# Fitting an antibody to a conjugal transfer protein

Let's begin with the surface our binder covers. The target is a conjugal transfer protein, and this face of it combines helices rich in aromatic side chains with neighbouring loops. Acidic residues are scattered across both.

Here is the target: MEYKVQINSLDNFKAWSGGLTTLNTVRERGGVDTLTVICEDIFSGDIPTETTINDWLWFDSDFIYQALGYDDLLEAS

And here is our starting antibody Fv: VH: QVQLVQSGAEVKKPGASVKVSCKAFGYTFMYYIMHWVRQAPGQGLEWVGWIIPVTGSTNYAQKFQGRVTMTRDTSISTAYMELSRLRSDDTAVYYCARQDDYSTALGIWGQGTMVTVSS VL: DIQMTQSPSSVSASVGDRVTIACRASESNIDHLNWYQQRPGKAPQLLIYAVDNLESGVPSRFSGSGSGTDFTLTINSLQPEDFATYYCQQEYNKRFTFGGGTKLEIK

Predicted structure:
């Protein structure tokens, strides 16, 4: 069953697997508020599901790190 | 009724390129990762790569790096896979498949597109 | 990318038999192994996700088990519609790999 999620801050998002790994990395660097804004911008006009958010955190981590300026975490292309 | 509908069969010569489309119906295209998987005649399934529709980010199997490009057009809920510098061993059925909720499984598959590469 | 080794490559069996199919991954990575059934001329269909969860509409004669690098698919009391090719699949480090397949043929 697909659930749509209203998120005020990604610090409250219950991530799992690789999504949790990415979210914790951002937490450790103090970037969660900025990440929340980025998430709202890319999903603007829609309310994404839990799976949508977690898969984005998980599989799109290089996009996220680049957007947050964490260039040291980007894998060699 | 969730479904993926792919473009029709293609016949190509070696050295050419092919672009296969996959149109999504019955769900929000931007919410789910789309995969491409191919199957040569009489052979097994081979993962080609995925695309994240909302950002356009991609990840390709090492074997296809430099020859495959995956794109999408979110306004028409359609994913594309382009394979260049075709050779005869690229002859295969190419499937699009959607990644499921709460798992890494591929639960929704297109009907497949036969691409034949012959001289 | 990881390697998935599937055995046997083919098996001949009769209706009513019990069959097991093995899948071994080159890397241990959580219980994110999935199984697919493919009938001739058709697209693959998801059968089991996350090692042992049956997809909706899949008969209970199918079951999955395993952990680490070693996984099995079991079909109890084969039916005529079960004669197909079976694939395992795993995600590792955001990349996906299928096993080589096991063709199940009627004896």
């Amino acid at each position: 069953m697909e659930y749509k999620v209203q998120i005020n801050s990604l610090d409250n998002f219950k991530a799992w697997s690789g999504g949790l790994t990415t979210l914790n990395t951002v937490r450790e660097r103090g970037g969660v508020d900025t990440l929340t804004v980025i998430c709202e911008d890319i999903f603007s006009g829609d309310i994404p599901t839990e799976t949508t958010i977690n898969d984005w955190l998980w599989f799109d981590s290089d996009f996220i790190y680049q957007a947050l300026g964490y260039d040291d975490l980007l894998e060699a292309s | 009724q969730v479904q993926l509908v792919q473009s029709g069969a293609e016949v190509k010569k070696p050295g050419a390129s092919v672009k296969v489309s996959c149109k999504a119906f019955g769900y929000t295209f931007m919410y789910y990762i789309m995969h491409w998987v191919r199957q040569a005649p009489g052979q097994g399934l081979e993962w080609v790569g995925w695309i994240i529709p909302v950002t356009g980010s991609t990840n390709y199997a090492q074997k296809f790096q430099g020859r495959v490009t995956m794109t999408r057009d979110t306004s028409i809920s359609t994913a594309y896979m382009e394979l260049s510098r075709l050779r005869s061993d690229d002859t295969a059925v190419y499937y699009c498949a959607r990644q499921d909720d709460y798992s890494t499984a591929l639960g929704i598959w297109g009907q497949g597109t036969m691409v034949t590469v012959s001289s | 990318d990881i390697q998935m080794t599937q055995s046997p490559s083919s098996v001949s069996a009769s209706v009513g038999d019990r069959v097991t199919i093995a899948c071994r991954a080159s890397e241990s990575n959580i219980d994110h192994l999935n199984w697919y059934q493919q009938r001739p001329g058709k697209a693959p269909q998801l059968l089991i996700y996350a090692v042992d969860n049956l997809e909706s509409g899949v008969p209970s004669r199918f079951s999955g088990s395993g952990s680490g690098t070693d996984f099995t698919l079991t079909i109890n009391s084969l039916q005529p519609e079960d004669f197909a090719t079976y694939y395992c699949q795993q995600e590792y480090n955001k990349r996906f790999t299928f096993g080589g397949g096991t063709k199940l043929e009627i004896k």

HC and LC mark the binder's heavy and light chains, and residues with no prefix are the target's. Numbering runs sequentially along each chain, without an antibody scheme. Every structure and verdict here is computed, and none comes from the bench.

At the outset, both chains gather around F59, and the light chain also rests against W58. The first heavy-chain binding loop, CDR-H1, lies along the stretch from D46 to T52, while CDR-H2 hydrogen-bonds to D60. Each mutant is made from the best design so far and compared with it, and its mutations stay only if it ranks higher.

## HC D101→S / LC K94→L

HC D101 only grazes E2 and T51. LC K94 lies against W58 and F59 and hydrogen-bonds to S61.

The prediction flags a possible large loss of affinity.

No reliable pose emerges, so we have no new contacts to read. Leucine's side chain cannot bond to S61, which may matter, but either mutation could be responsible.

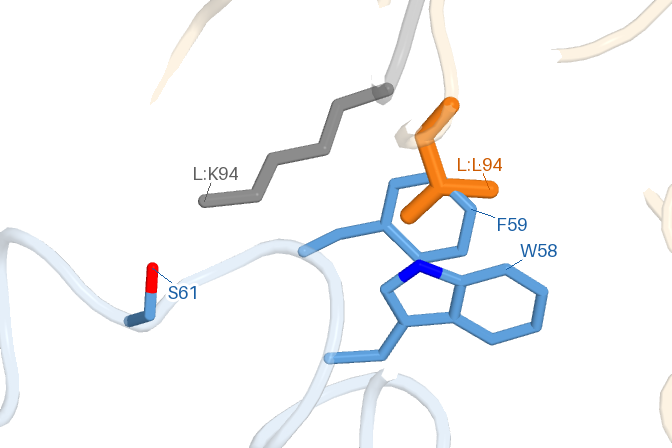
LC K94→L is overlaid on the earlier design's pose, with the old side chain gray, the new one orange, and target residues W58, F59 and S61 blue. Only one of the repeated predictions is pictured each time, with dashes for its possible hydrogen bonds; the description keeps to bonds found in a majority of the models.

## HC I52→L / LC E91→D

Both original residues touch F59, and HC I52 also meets D60.

Against the best design so far, this mutant ranks lower for predicted binding.

The leucine keeps D60 but trades F59 for W56, and the shorter aspartate merely brushes W58. HC Y31 also loses its contacts with I47, P48 and T49. Conservative as they look, these mutations probably loosen the enclosure around F59.

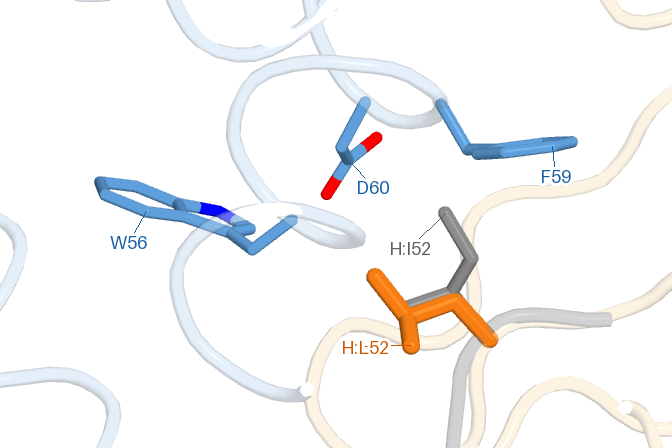
HC I52→L is shown with W56, F59 and D60.

## HC Y32→K / HC T55→Y

HC Y32 touches and hydrogen-bonds to E2. HC T55 sits against I42 and F63 while bonding to D60.

The predicted consequence for complex formation is a loss.

The lysine makes only glancing contacts. The new tyrosine keeps I42 and F63 but gives up the D60 bond, while HC V54 leaves F43 and HC Y31 rearranges its contacts. Losing the bonds to both acids is a plausible cause.

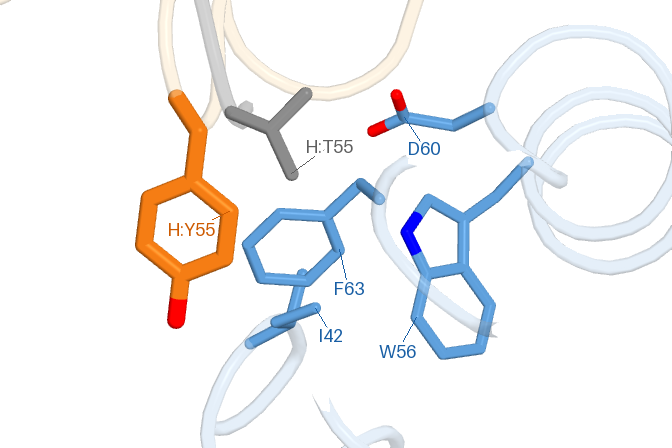
HC T55→Y appears beside I42, W56, D60 and F63.

## HC Y31→F

Now we remove just a hydroxyl. HC Y31 covers D46, P48, T49 and T52, bonds to the backbone of I47, and uses its own backbone to bond to T52.

The computed flag reads: possible affinity gain. We carry this mutation forward.

Phenylalanine rests against I47 instead of bonding to it, and keeps the other contacts. Perhaps the ring settles more comfortably on this loop with no hydroxyl to position.

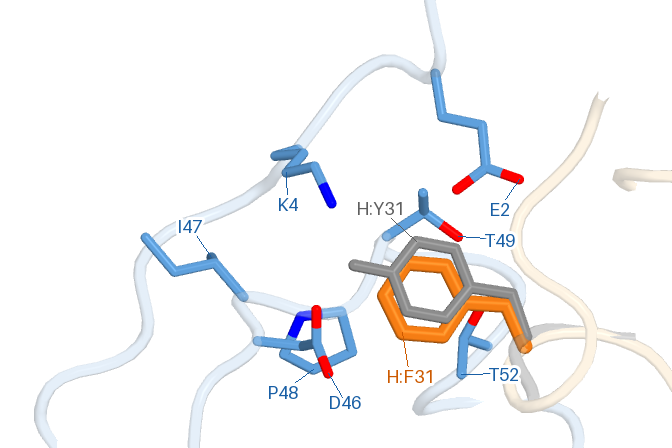
HC Y31→F is seen with D46, I47, P48, T49 and T52.

## HC T28→Y

In the design we now hold, HC T28 hydrogen-bonds to E2.

Benchmarked against that design, the mutant ranks about equally for predicted binding, so threonine stays.

Tyrosine touches D46 and bonds there instead. Exchanging one acidic partner for another seems to be an even trade.

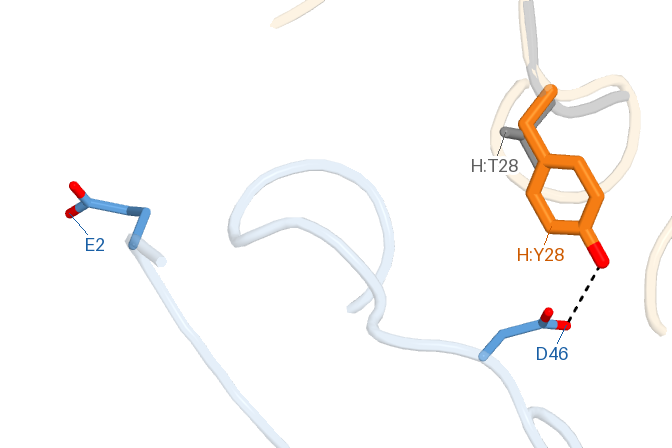
HC T28→Y is drawn with E2 and D46.

## HC M30→W / LC E91→L

HC M30 scarcely reaches I42 and D46, while LC E91 leans on F59.

For modelled complex formation, the pair makes little difference, and we keep neither.

Tryptophan bonds to D46, leucine meets both W58 and F59, and HC T104 picks up F59. However, LC F96 leaves F59 and HC Y102 leaves W16, so gains and losses may cancel.

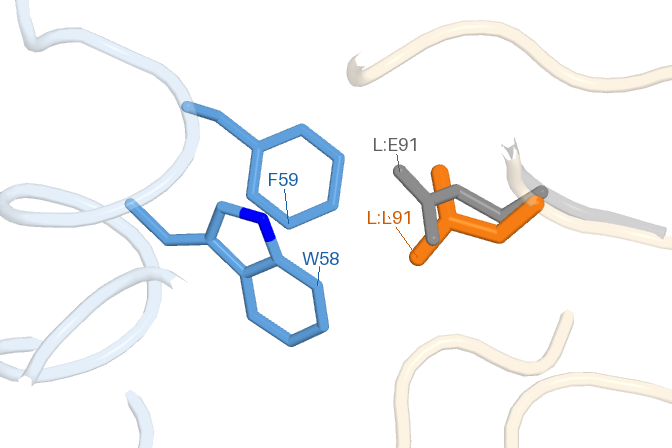
LC E91→L is shown beside W58 and F59.

## HC T28→E / HC I52→Y

We return to HC T28, bonded to E2, and HC I52, seated against F59 and D60.

Here the prediction flags a possible steep drop in affinity.

The glutamate lands near D46, where like charges would repel. The tyrosine leaves F59, touching W56 and D60 and bonding to the W56 backbone, and HC F31 loses its backbone bond to T52. Both repulsion and added bulk could contribute.

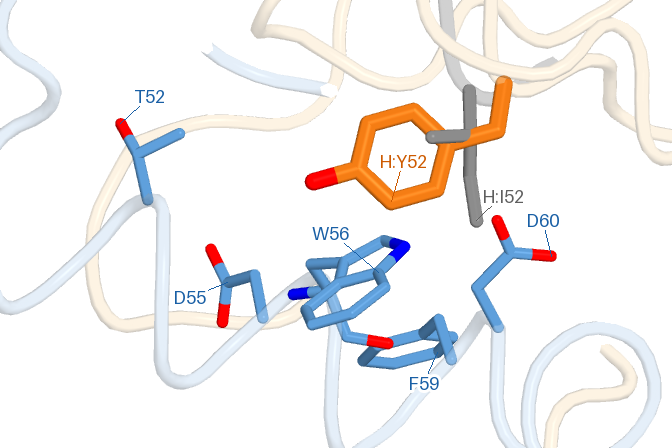
HC I52→Y appears with T52, D55, W56, F59 and D60.

## HC D101→N

HC D101, in CDR-H3, barely reaches T51. Asparagine keeps its shape and removes its charge.

Set beside the best design so far, this mutant ranks about level in predicted binding. Aspartate stays.

Yet asparagine touches T51 and hydrogen-bonds to T51, T52 and D55. The contacts don't explain the tie, though polar groups generally give up bonds to water when they bond to a partner.

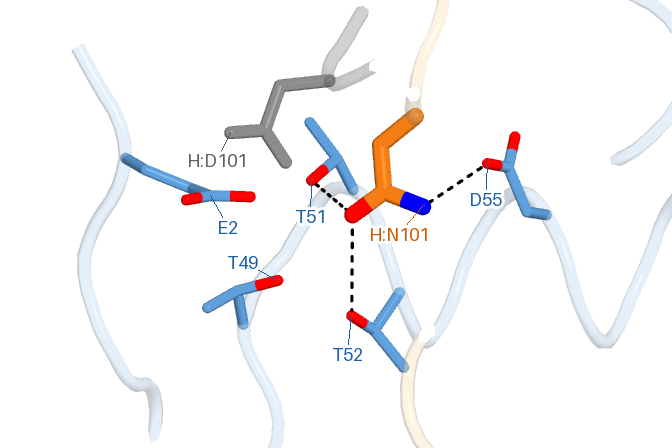
HC D101→N is seen with T51, T52 and D55.

## HC I33→Y / HC D100→N

HC I33 presses on F59, whereas HC D100 only skims T51 and D55.

The expected effect on complex formation is a large loss.

The mutant cannot be placed confidently on the target. My guess is that tyrosine crowds the space around F59, but we cannot separate the two mutations.

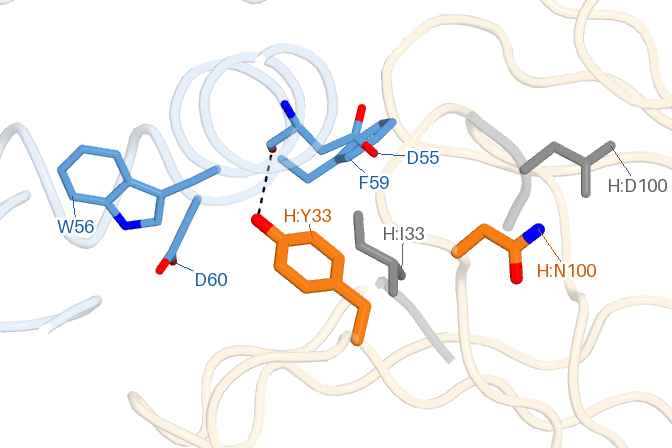
HC I33→Y / HC D100→N is shown with D55, W56, F59 and D60.

## HC V54→I / LC F96→D

HC V54 covers I42 and F43, and LC F96 sets its ring against F59.

This pair draws a computed flag for possible affinity loss.

Isoleucine keeps both of valine's partners, while the aspartate finds no lasting contact. That makes the light-chain mutation the likelier culprit, since it replaces an aromatic neighbour of F59 with a small, charged one.

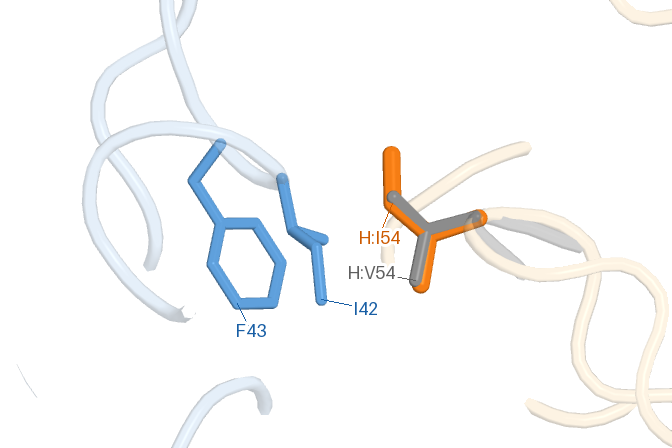
HC V54→I is drawn beside I42 and F43.

## HC F31→D

HC F31 lies across D46 through T49 and touches T52, to which its backbone also bonds.

Compared with the best design so far, the mutant ranks far lower for predicted binding.

Aspartate keeps the backbone bond and adds another bond to T52, but it loses the ring's packing and sits close to D46. HC T55 also slips off F63. Repulsion from D46 is a likely cause, perhaps compounded by the lost packing.

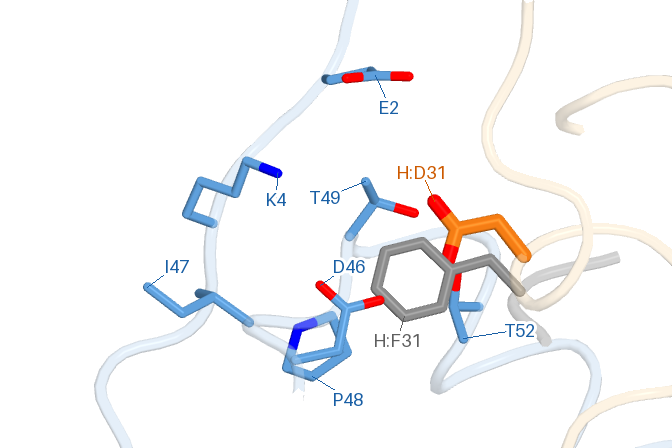
HC F31→D appears with D46, I47, P48, T49 and T52.

## HC I52→L / LC F96→R

These positions reach F59 from different chains, with HC I52 also touching D60.

What follows for complex formation? A large predicted loss.

We get no trustworthy pose to inspect. The same leucine lost F59 in an earlier mutant, and arginine would bring a charge toward that ring, so the hydrophobic cluster may be disrupted from both sides.

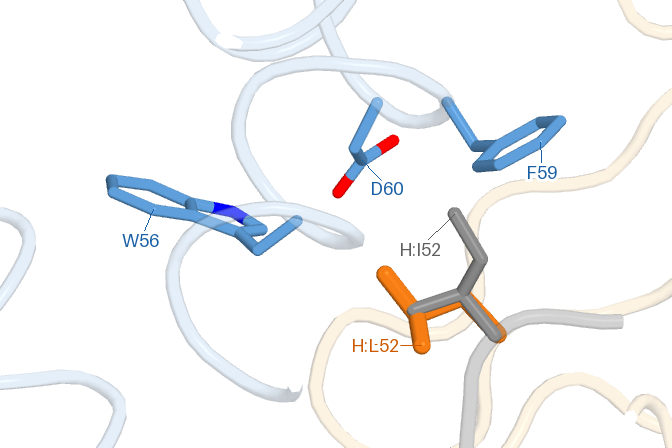
HC I52→L is seen alongside W56, F59 and D60.

## HC F31→N / LC H32→G

Again we start from HC F31, spread over the D46 loop and T52. LC H32 rests on W58.

The prediction flags a possible gain in affinity, and both mutations go forward.

Asparagine keeps only the contact and backbone bond with T52, and glycine has no stable partner. Elsewhere, though, LC D31 now meets W58 and bonds to S17, and HC D101 bonds to T51. Glycine may give its neighbour room, while neutral asparagine would avoid the repulsion aspartate faces near D46. Neither can take the credit alone.

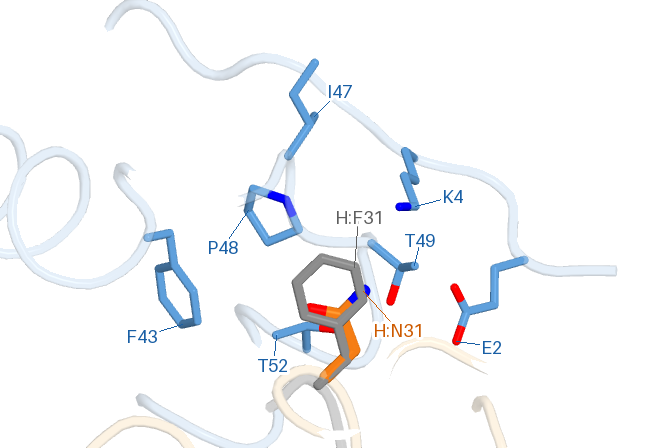
HC F31→N is shown with F43, I47, P48, T49 and T52.

## HC M30→T / HC D100→R

HC M30 now has no consistent contact, and HC D100 just brushes T51 and D55.

Benchmarked against the best design so far, this mutant ranks higher for predicted binding. We keep both mutations.

Threonine hydrogen-bonds to D46. Arginine still hardly touches T51 and D55, but turning a negative charge positive could help at a distance on so acidic a target. Either effect, or both, may be at work.

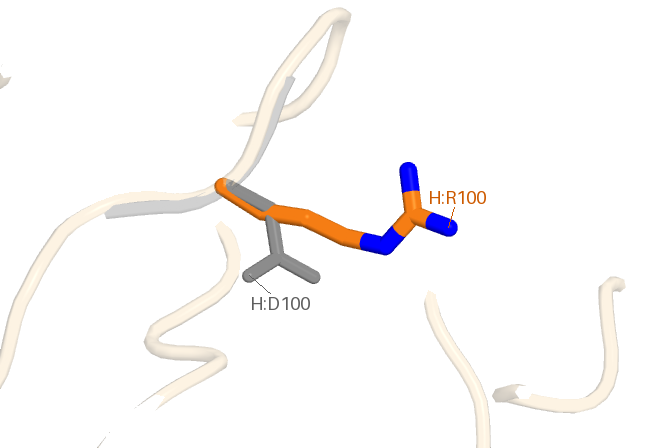
HC D100→R is shown with no target residue near enough to draw.

## HC Y102→G / LC Y92→L

HC Y102 lies against W16 and E50, bonds to E50, and bonds through its backbone to T51. LC Y92 has no regular partner on the target.

For complex formation, the computed result is a loss.

Glycine only grazes W16, T51 and D55, and HC D101 loses its T51 bond. The leucine remains unengaged, so the missing heavy-chain tyrosine is the more probable cause.

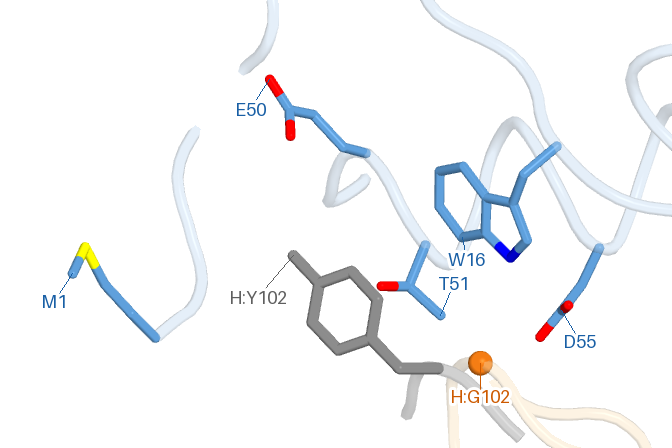
HC Y102→G appears with W16, E50, T51 and D55.

## HC S57→A / LC E91→T

HC S57 hydrogen-bonds to D60, and LC E91 now lies against both W58 and F59.

The modelled flag is a possible large affinity loss.

Alanine has no hydroxyl to offer D60, and threonine makes no sustained contact. HC T55 also loses F63, and LC D31 loses its S17 bond. Weakening two parts of the interface together may explain the size of the drop.

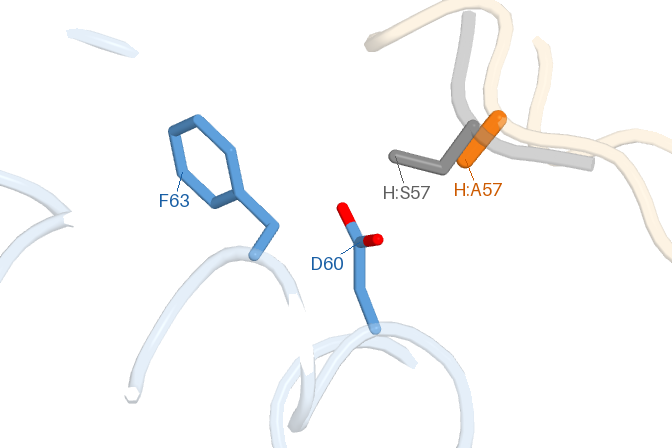
HC S57→A is drawn with D60 and F63.

## HC M30→T / HC Y31→N / HC D100→R / LC H32→G

These four differences from the start define our overall best design. It ranks far above the start for predicted binding, and its interface is modelled with confidence.

Here is its sequence: VH: QVQLVQSGAEVKKPGASVKVSCKAFGYTFTNYIMHWVRQAPGQGLEWVGWIIPVTGSTNYAQKFQGRVTMTRDTSISTAYMELSRLRSDDTAVYYCARQRDYSTALGIWGQGTMVTVSS VL: DIQMTQSPSSVSASVGDRVTIACRASESNIDGLNWYQQRPGKAPQLLIYAVDNLESGVPSRFSGSGSGTDFTLTINSLQPEDFATYYCQQEYNKRFTFGGGTKLEIK

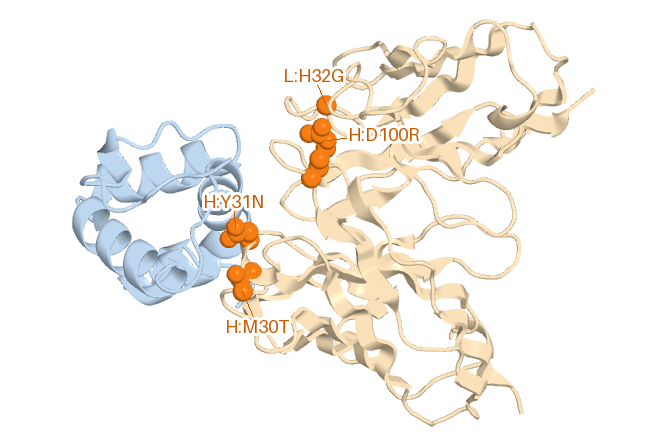
The whole final complex shows the target in pale blue, the binder in pale orange, and side chains that differ from the start as orange spheres.

## What this target wants from a binder

The predictions favor a close enclosure of F59, built from aliphatic HC I33 and HC I52, aromatic HC W50 and LC F96, and the long side chains of LC E91 and LC K94. At LC 91, reach may matter more than charge: the mutant containing leucine ties, while those containing aspartate or threonine fall. Next door, HC T104 and LC D31 cover W58, with glycine at LC 32.

Around that core, they favor small hydroxyl side chains facing acids: HC T55 and HC S57 at D60, and HC T30 at D46. They also favor hydrophobic HC V54 over I42 and F43, a tyrosine at HC 102 spanning W16 and E50, and an uncharged residue at HC 31. A positive charge at HC 100 may help.

They disfavor new acids near D46, charge at LC 96, and larger or differently branched side chains at HC 33 and HC 52. Extra hydrogen bonds alone promise no predicted gain. And because most of these mutations come in pairs, treat the preference at any single position as an inference.